Our target is 2-aminomuconate deaminase, an enzyme from Pseudomonadota bacteria. The site we are looking at combines a helical surface, its neighbouring loops and the tail of the chain.

The target sequence: MSNVERLNPPGMAFPGMSQAVGCGDFVLVSGQVALKDKQIVAVGDPAGQTEQVFRNIEAVLAEAGLTLAHVVSLRCYLTSAEAYQAYAVVKNRIFADNPPAASAMVVTALVLPEIMVEVEAVAWRHALAKAVEV

Our starting minibinder, 93 residues long: QTLRELLDELRREYEKIKASGEYTEEAYRRMKALKNKQFAKLYELRDELERNGQAEEAEREYGYSSENYKILKAFSQLWFIFQDDYREAQRRQ

A model of the two together, with the target as the first chain:
Amino acid sequence: MSNVERLNPPGMAFPGMSQAVGCGDFVLVSGQVALKDKQIVAVGDPAGQTEQVFRNIEAVLAEAGLTLAHVVSLRCYLTSAEAYQAYAVVKNRIFADNPPAASAMVVTALVLPEIMVEVEAVAWRHALAKAVEV
Amino acid sequence: QTLRELLDELRREYEKIKASGEYTEEAYRRMKALKNKQFAKLYELRDELERNGQAEEAEREYGYSSENYKILKAFSQLWFIFQDDYREAQRRQ
């Protein structure tokens, strides 16, 4: 009894893929790059690209009612070891309270030369173990 | 309208549906629309501060350790409680 939900924030739908797929209690987020308004932003700035990548993951997760605090797994693809250091500073700030399982790897190239950082994520609706009181 | 006020609105709608026991598709759509509006509001407010050159205030007010972000996590929690209730009601129908 598996229900697959396809999740695309407004303006982010592309043929042949979903920005995320909800499967049971998990949401699998397609690899995000620093795309904003159909343009790669923060070119040459891996920290800025990482910020935009997590904004895009946030937008995708919001379609499912999830936050970055629900992320349990990150897989990051980088075009240089130097980009990793910038990525790690941003990631560690964002996930300080809810650190996910994480891998990072340096690859020869991503699909466009301006892209320095790509991140795929898995979120789990039960990642917040206790009721959140406000 | 504050994020706290939006959370209270989501809570009131949840409680109204729970009290009536009427877990209809229309009730589901109303809850989903409120959830989407409330998620969008946090990101809109953060983005506005950043566009205005107020990045430090954006982090303080809407960053991942902020009070407003805790409110967003409460939105998410309530949404999932509602989804579970909705699914349970559908199984009983």

On the target, charged R55 and E58 lead into a stretch running from A62 through G65 to H70, while R125 through V134 make up the tail. Every structure and outcome here is computed, and none has been confirmed by experiment. Each round compares one swap in the binder with the working design, meaning the best so far, and only an improvement is carried forward.

## Round 1: Y43D

We begin with Y43D in helix 2, which is predicted to match the working design. The tyrosine rests against target E58, whereas the short aspartate finds no lasting partner. Meanwhile, binder Y69 takes over from Y64 in hydrogen bonding to that glutamate, which may cushion the loss. We keep the tyrosine.

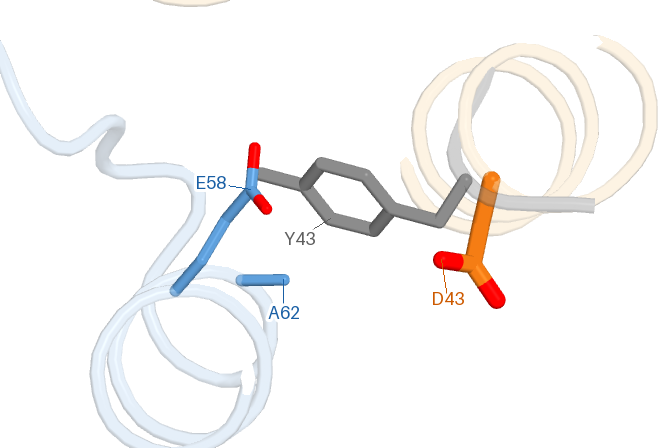
Y43D beside target E58 and A62, with the old side chain gray, the new one orange and the target's residues blue. The close-ups each come from a single predicted structure, whose polar contacts are dashed; the discussion ignores those that don't recur across predictions.

## Round 2: R46Y

Computationally, the binder carrying R46Y, also in helix 2, binds far less well than the working design. The arginine forms a salt bridge with target E58 and lies against target R55, despite their shared positive charge. With tyrosine, the binder cannot be placed reliably, so blaming the missing salt bridge is only an inference.

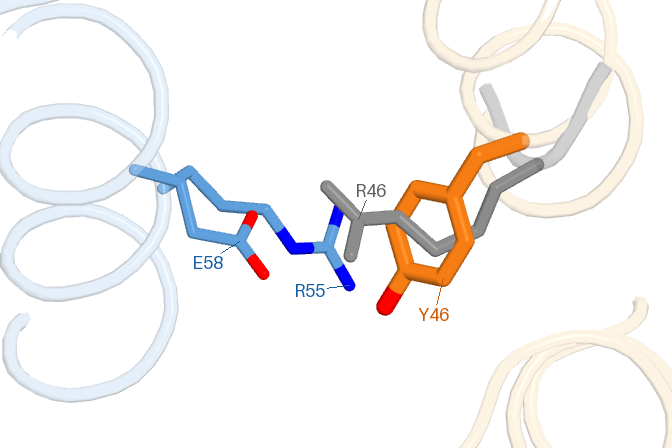
R46Y laid onto the earlier design's pose, near target R55 and E58.

## Round 3: I71L

Should the binder carry I71L in helix 4, its affinity is expected to hold steady. Isoleucine sits against V134, the target's last residue, while leucine only grazes it. The hydrogen bond from binder Y64 to target E58 also disappears, so neither contact seems essential here.

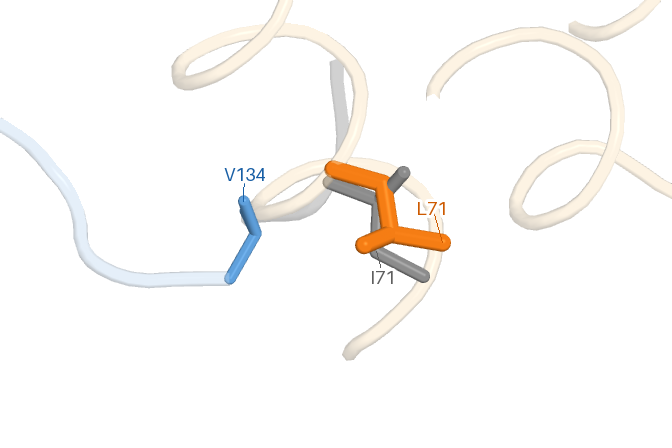
I71L next to target V134.

## Round 4: R46Q

If R46Q goes ahead, the working design is predicted to remain the better binder by far. Glutamine is polar and flexible, but it lacks the charge for a salt bridge with target E58. Again no dependable bound arrangement emerges, suggesting that polarity alone cannot replace this arginine.

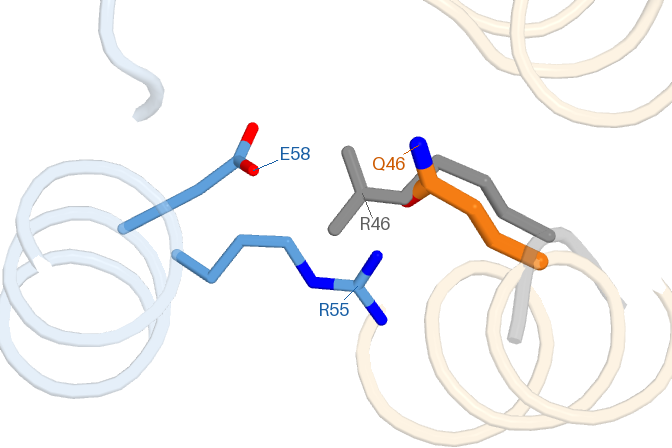
R46Q with target R55 and E58.

## Round 5: I71R

Variant I71R is modelled as a binder equivalent to the working design. Arginine gives up the contact with target V134, which binder L78 picks up. Binder Q77 also loses its backbone partner on target V132, and binder F80 leaves target G65. Position 71 appears to tolerate quite different chemistries.

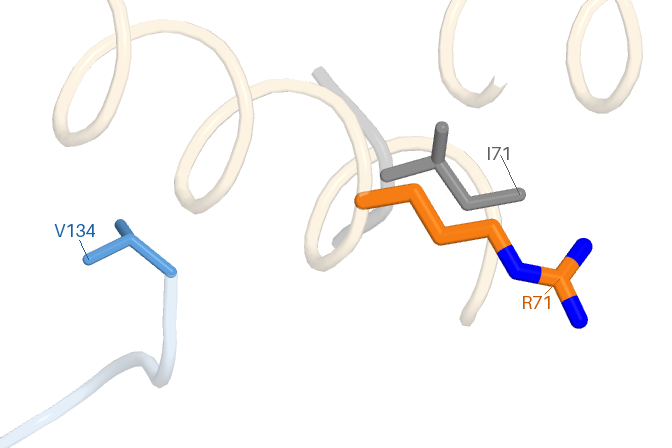
I71R alongside target V134.

## Round 6: R4V

For R4V in helix 1, computed binding is essentially unaltered. The arginine only brushes target V134, and valine makes no persistent contact. Elsewhere, binder Q83 gains a hydrogen bond to target R125 as binder F80 loses one, and binder A74 parts from target V134, with no clear net effect.

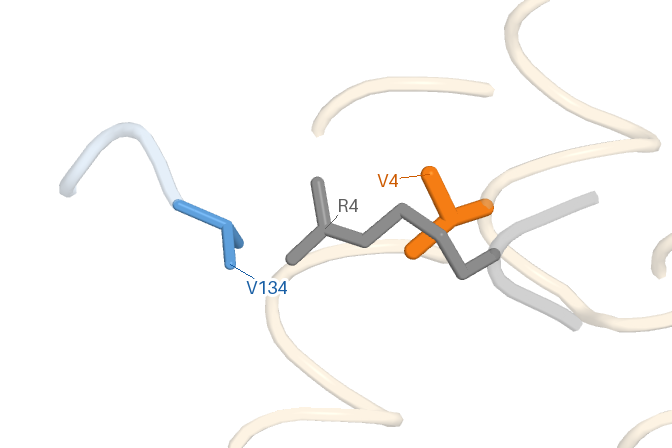
R4V near target V134.

## Round 7: L10F

Next is L10F in helix 1, which is predicted to outperform the working design. Neither leucine nor phenylalanine holds a contact with the target, so the contacts do not explain the gain. The larger ring might improve packing within the binder, but that is conjecture. We carry L10F forward.

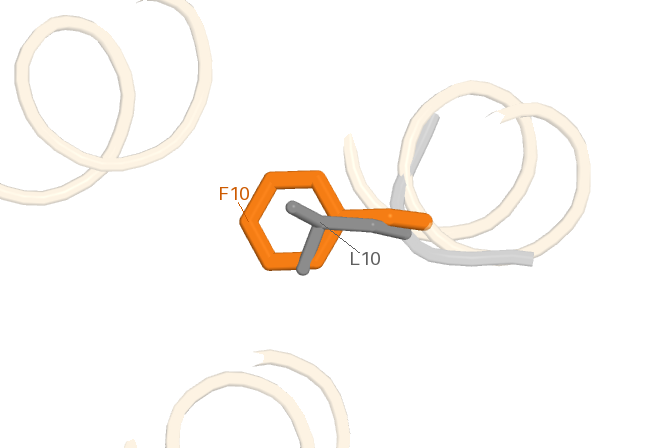
L10F, with no target residue close enough to be drawn.

## Round 8: L72F

In the calculation, the binder carrying L72F in helix 4 binds much less favorably than the working design. Both side chains touch target T67, but helix 2 loses contacts: binder K35 lets go of target E63 and G65, and binder F39 of target L66. The ring may be too bulky here, easing the neighbouring helix away from the target.

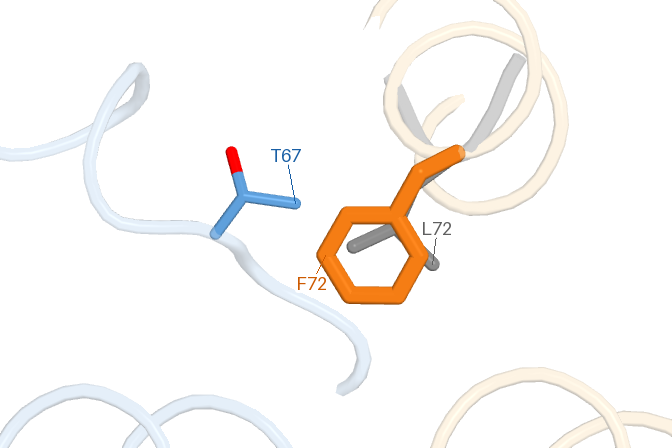
L72F against target T67.

## Round 9: Q77I

Give the binder Q77I in helix 4, and its predicted affinity falls sharply. Glutamine hydrogen bonds to the backbone of target K130 and V132 and nestles among L128, A131 and V132 of that tail. Isoleucine, whose side chain cannot hydrogen bond, keeps only target L128. Losing this whole grip probably outweighs the contacts that binder Y69 and S76 gain.

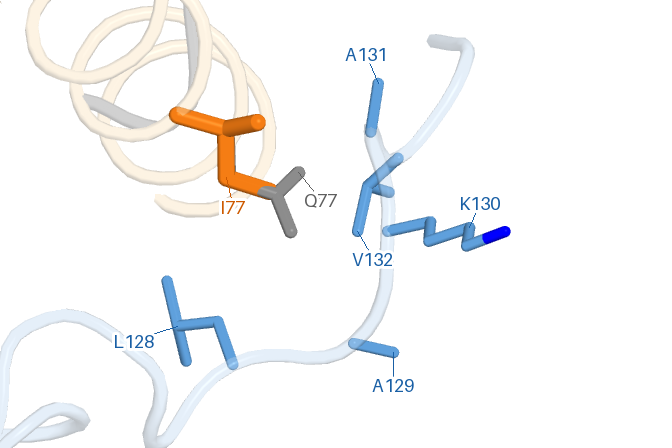
Q77I beside target residues L128 through V132.

## Round 10: F39I

If we make F39I in helix 2, the working design is expected to stay well ahead. The phenylalanine ring spreads across target A62, G65, L66 and T67, while isoleucine reaches only A62. Binder Q77 also loses part of its hold on the target's tail. Glycine leaves the backbone exposed, and a broad ring plausibly covers such a surface better than a branched side chain.

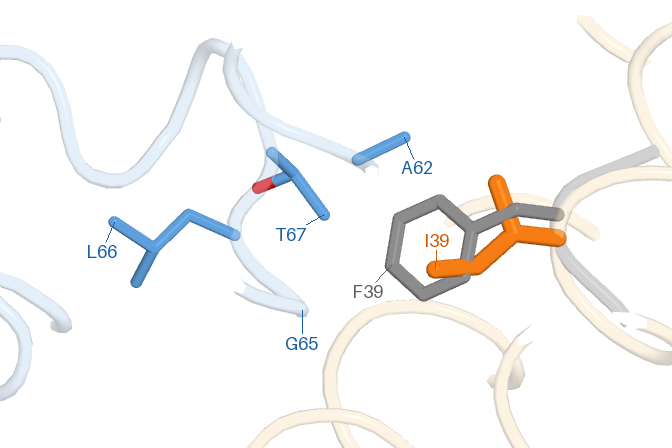
F39I facing target A62, G65, L66 and T67.

## Round 11: S76N

Variant S76N, in helix 4, is modelled as a severely compromised binder. The small serine hydrogen bonds to the backbone of target G65. Asparagine can hydrogen bond too, but it needs more room. Crowding is a reasonable guess, though the variant's placement is too uncertain to show it.

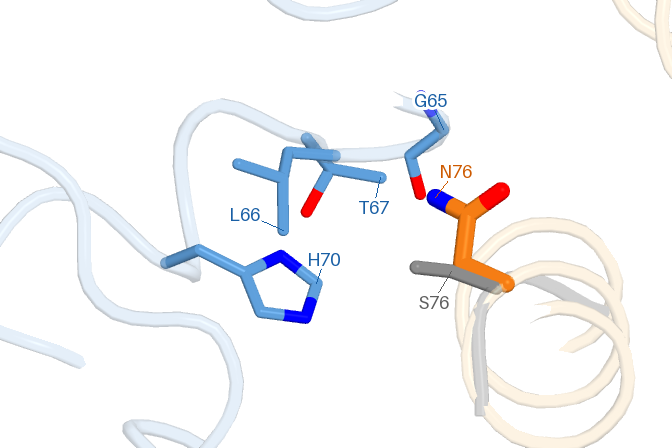
S76N laid onto the earlier design's pose, near target G65, L66, T67 and H70.

## Round 12: R46W

For R46W, computed binding is far weaker. Tryptophan offers a large surface but no charge to pair with target E58, and no trustworthy pose results. Tyrosine, glutamine and tryptophan all fare badly here, which points to a need for arginine's charge, its reach, or both.

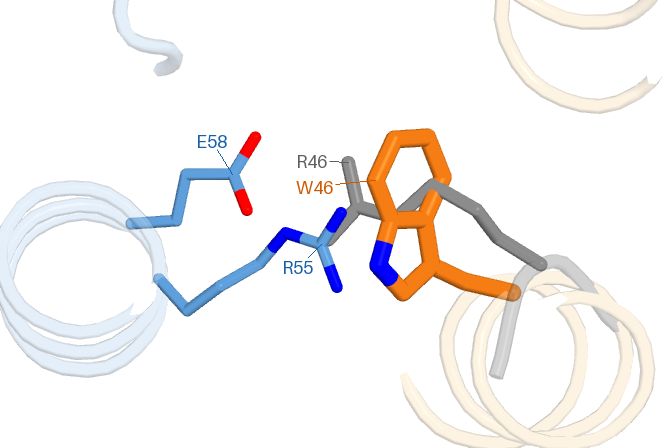
R46W laid onto the earlier design's pose, beside target R55 and E58.

## Round 13: S65M

Now S65M, in the loop before helix 4, is predicted to stand level with the working design. Serine's hydrogen bond to target D97 gives way to methionine resting against the same residue, and binder Y69 gains contact with target T67. The exchange looks even, so serine stays.

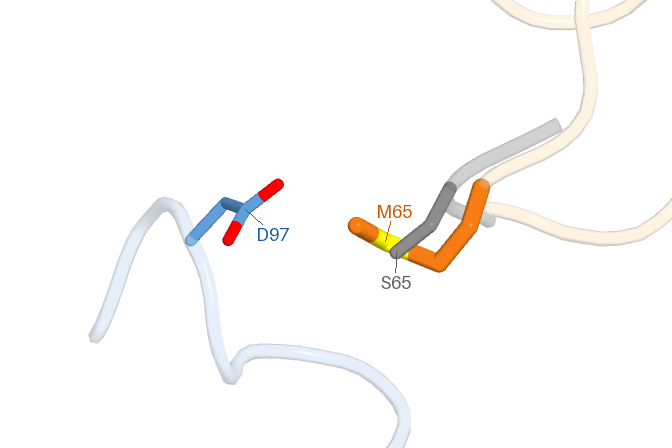
S65M next to target D97.

## Round 14: Y64F

Computationally, the binder carrying Y64F, in that same loop, compares unfavorably with the working design. The ring still touches target L68 and I94 but loses its hydrogen bond and packing with target E58. Binder K35 also leaves target G65, and binder S65 loses its bond to target D97. The E58 hydrogen bond vanishes harmlessly in rounds 1 and 3, so the wider loosening may be what matters.

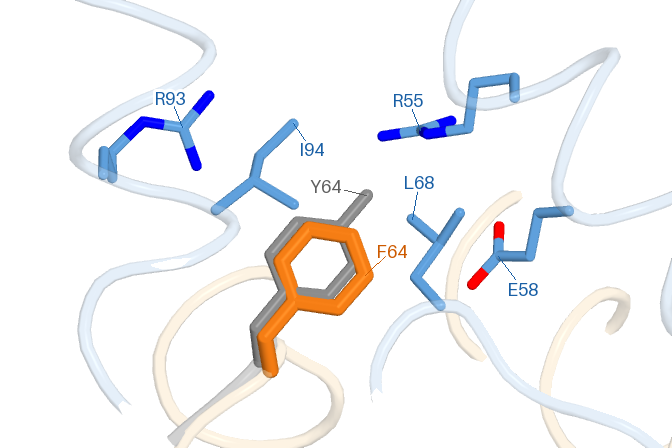
Y64F among target R55, E58, L68, R93 and I94.

## Round 15: K73M

With K73M in helix 4, affinity is expected to stay about the same. Methionine meets target A69, L128 and V132 just as lysine does, suggesting that lysine contributes mainly through its hydrocarbon stem. Binder Y69 gains target T67, while binder Y64 again drops its hydrogen bond to target E58. We keep the lysine.

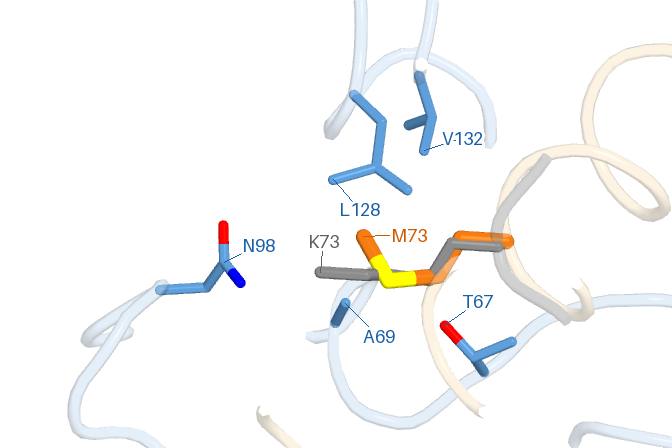
K73M with target residues including A69, L128 and V132.

## Round 16: Y43F

If Y43F goes ahead, the working design is predicted to be outperformed. Without its hydroxyl, the ring keeps target E58 and adds A62, whose methyl group suits a nonpolar neighbour. Binder Y69 now hydrogen bonds to target E58 and touches T67, while binder Y64 moves its hydrogen bond to target R55.

Recall that aspartate at this position makes little difference. Perhaps a ring pays off here only once it can settle against the alanine, though the surrounding shifts may contribute. We carry Y43F forward with L10F.

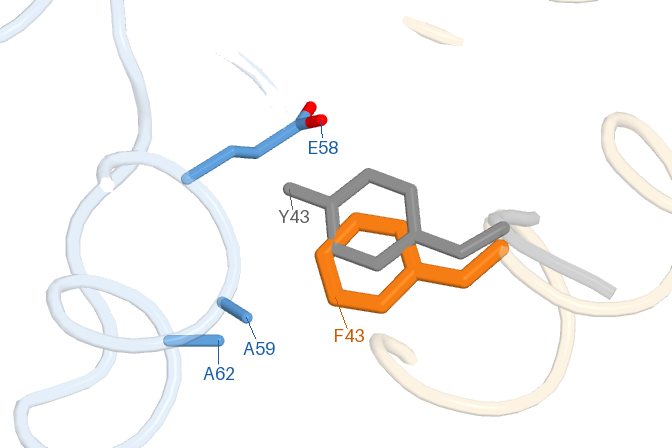
Y43F facing target E58, A59 and A62.

## Round 17: R4L

Variant R4L is modelled as binding on a par with the working design. Arginine's glancing touch on target V134 goes, and leucine forms nothing lasting in its place. Together with the valine result, this suggests that position 4 is peripheral. The arginine stays.

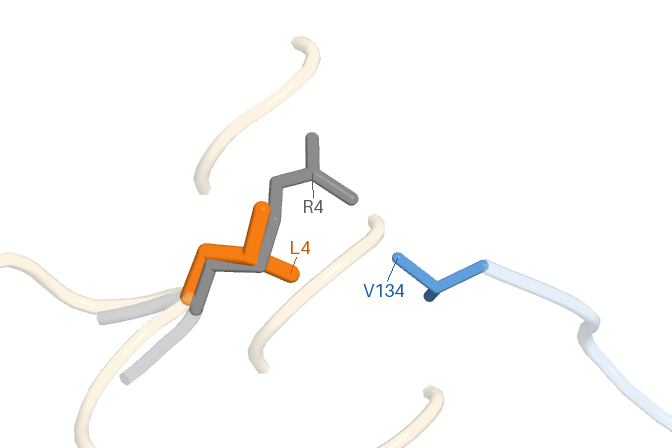
R4L near target V134.

## Round 18: F80V

For F80V in helix 4, computed binding is tighter. Valine gives up phenylalanine's contacts with target G65 and L66 but keeps the packing and backbone hydrogen bond with target R125. Binder W79 now lies against target G65 and hydrogen bonds to the backbone of target A64, so the smaller side chain may let its neighbour approach.

Farther off, binder Y69 shifts its packing from target T67 to E58, and binder Y64 and S65 lose their hydrogen bonds to the target. We keep F80V.

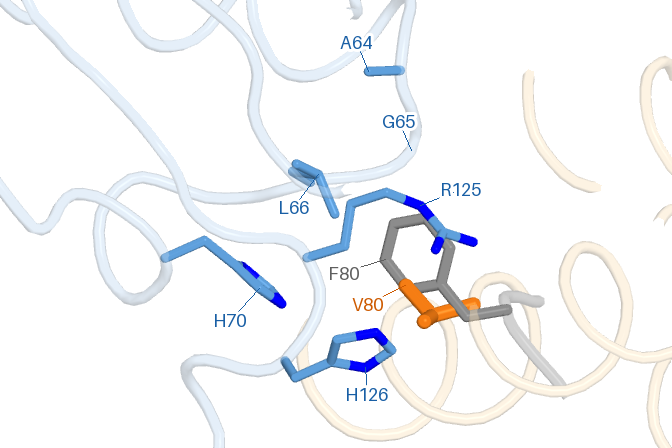
F80V among target A64, G65, L66, H70, R125 and H126.

## The resulting design

The best design of the series carries L10F+Y43F+F80V. It is predicted to bind far better than the start, and its interface is modelled with confidence.

Its sequence: QTLRELLDEFRREYEKIKASGEYTEEAYRRMKALKNKQFAKLFELRDELERNGQAEEAEREYGYSSENYKILKAFSQLWVIFQDDYREAQRRQ

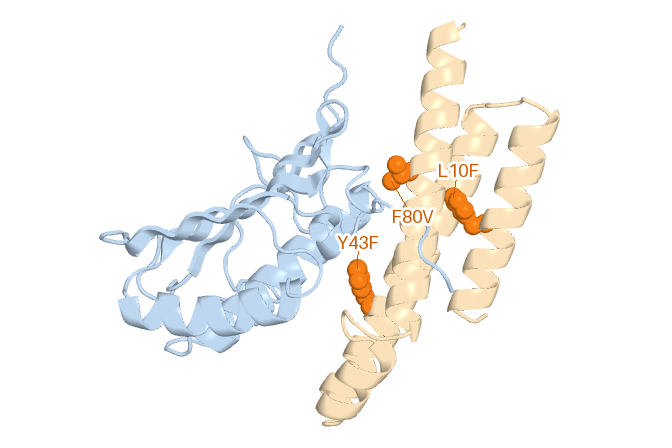
The whole final complex, with the target pale blue, the binder pale orange and the side chains that differ from the start as orange spheres.

So what does this target want from a binder? On helix 2, the predictions favor arginine at 46 to pair with target E58, a broad ring at 39 to cover the surface around target G65, and phenylalanine at 43 to reach target A62. On helix 4, they favor leucine at 72 against target T67, a small serine at 76 and a glutamine at 77 to hydrogen bond with the target's backbone, and a compact valine at 80 beside binder W79. They also prefer tyrosine at binder position 64 and, away from the interface, phenylalanine at 10.

Binder positions 4, 65, 71 and 73 accept the swaps tried with little predicted effect. What the predictions discourage is a neutral residue at 46, added bulk at 72 or 76, and giving up the ring at 39, the hydroxyl at 64 or the amide at 77.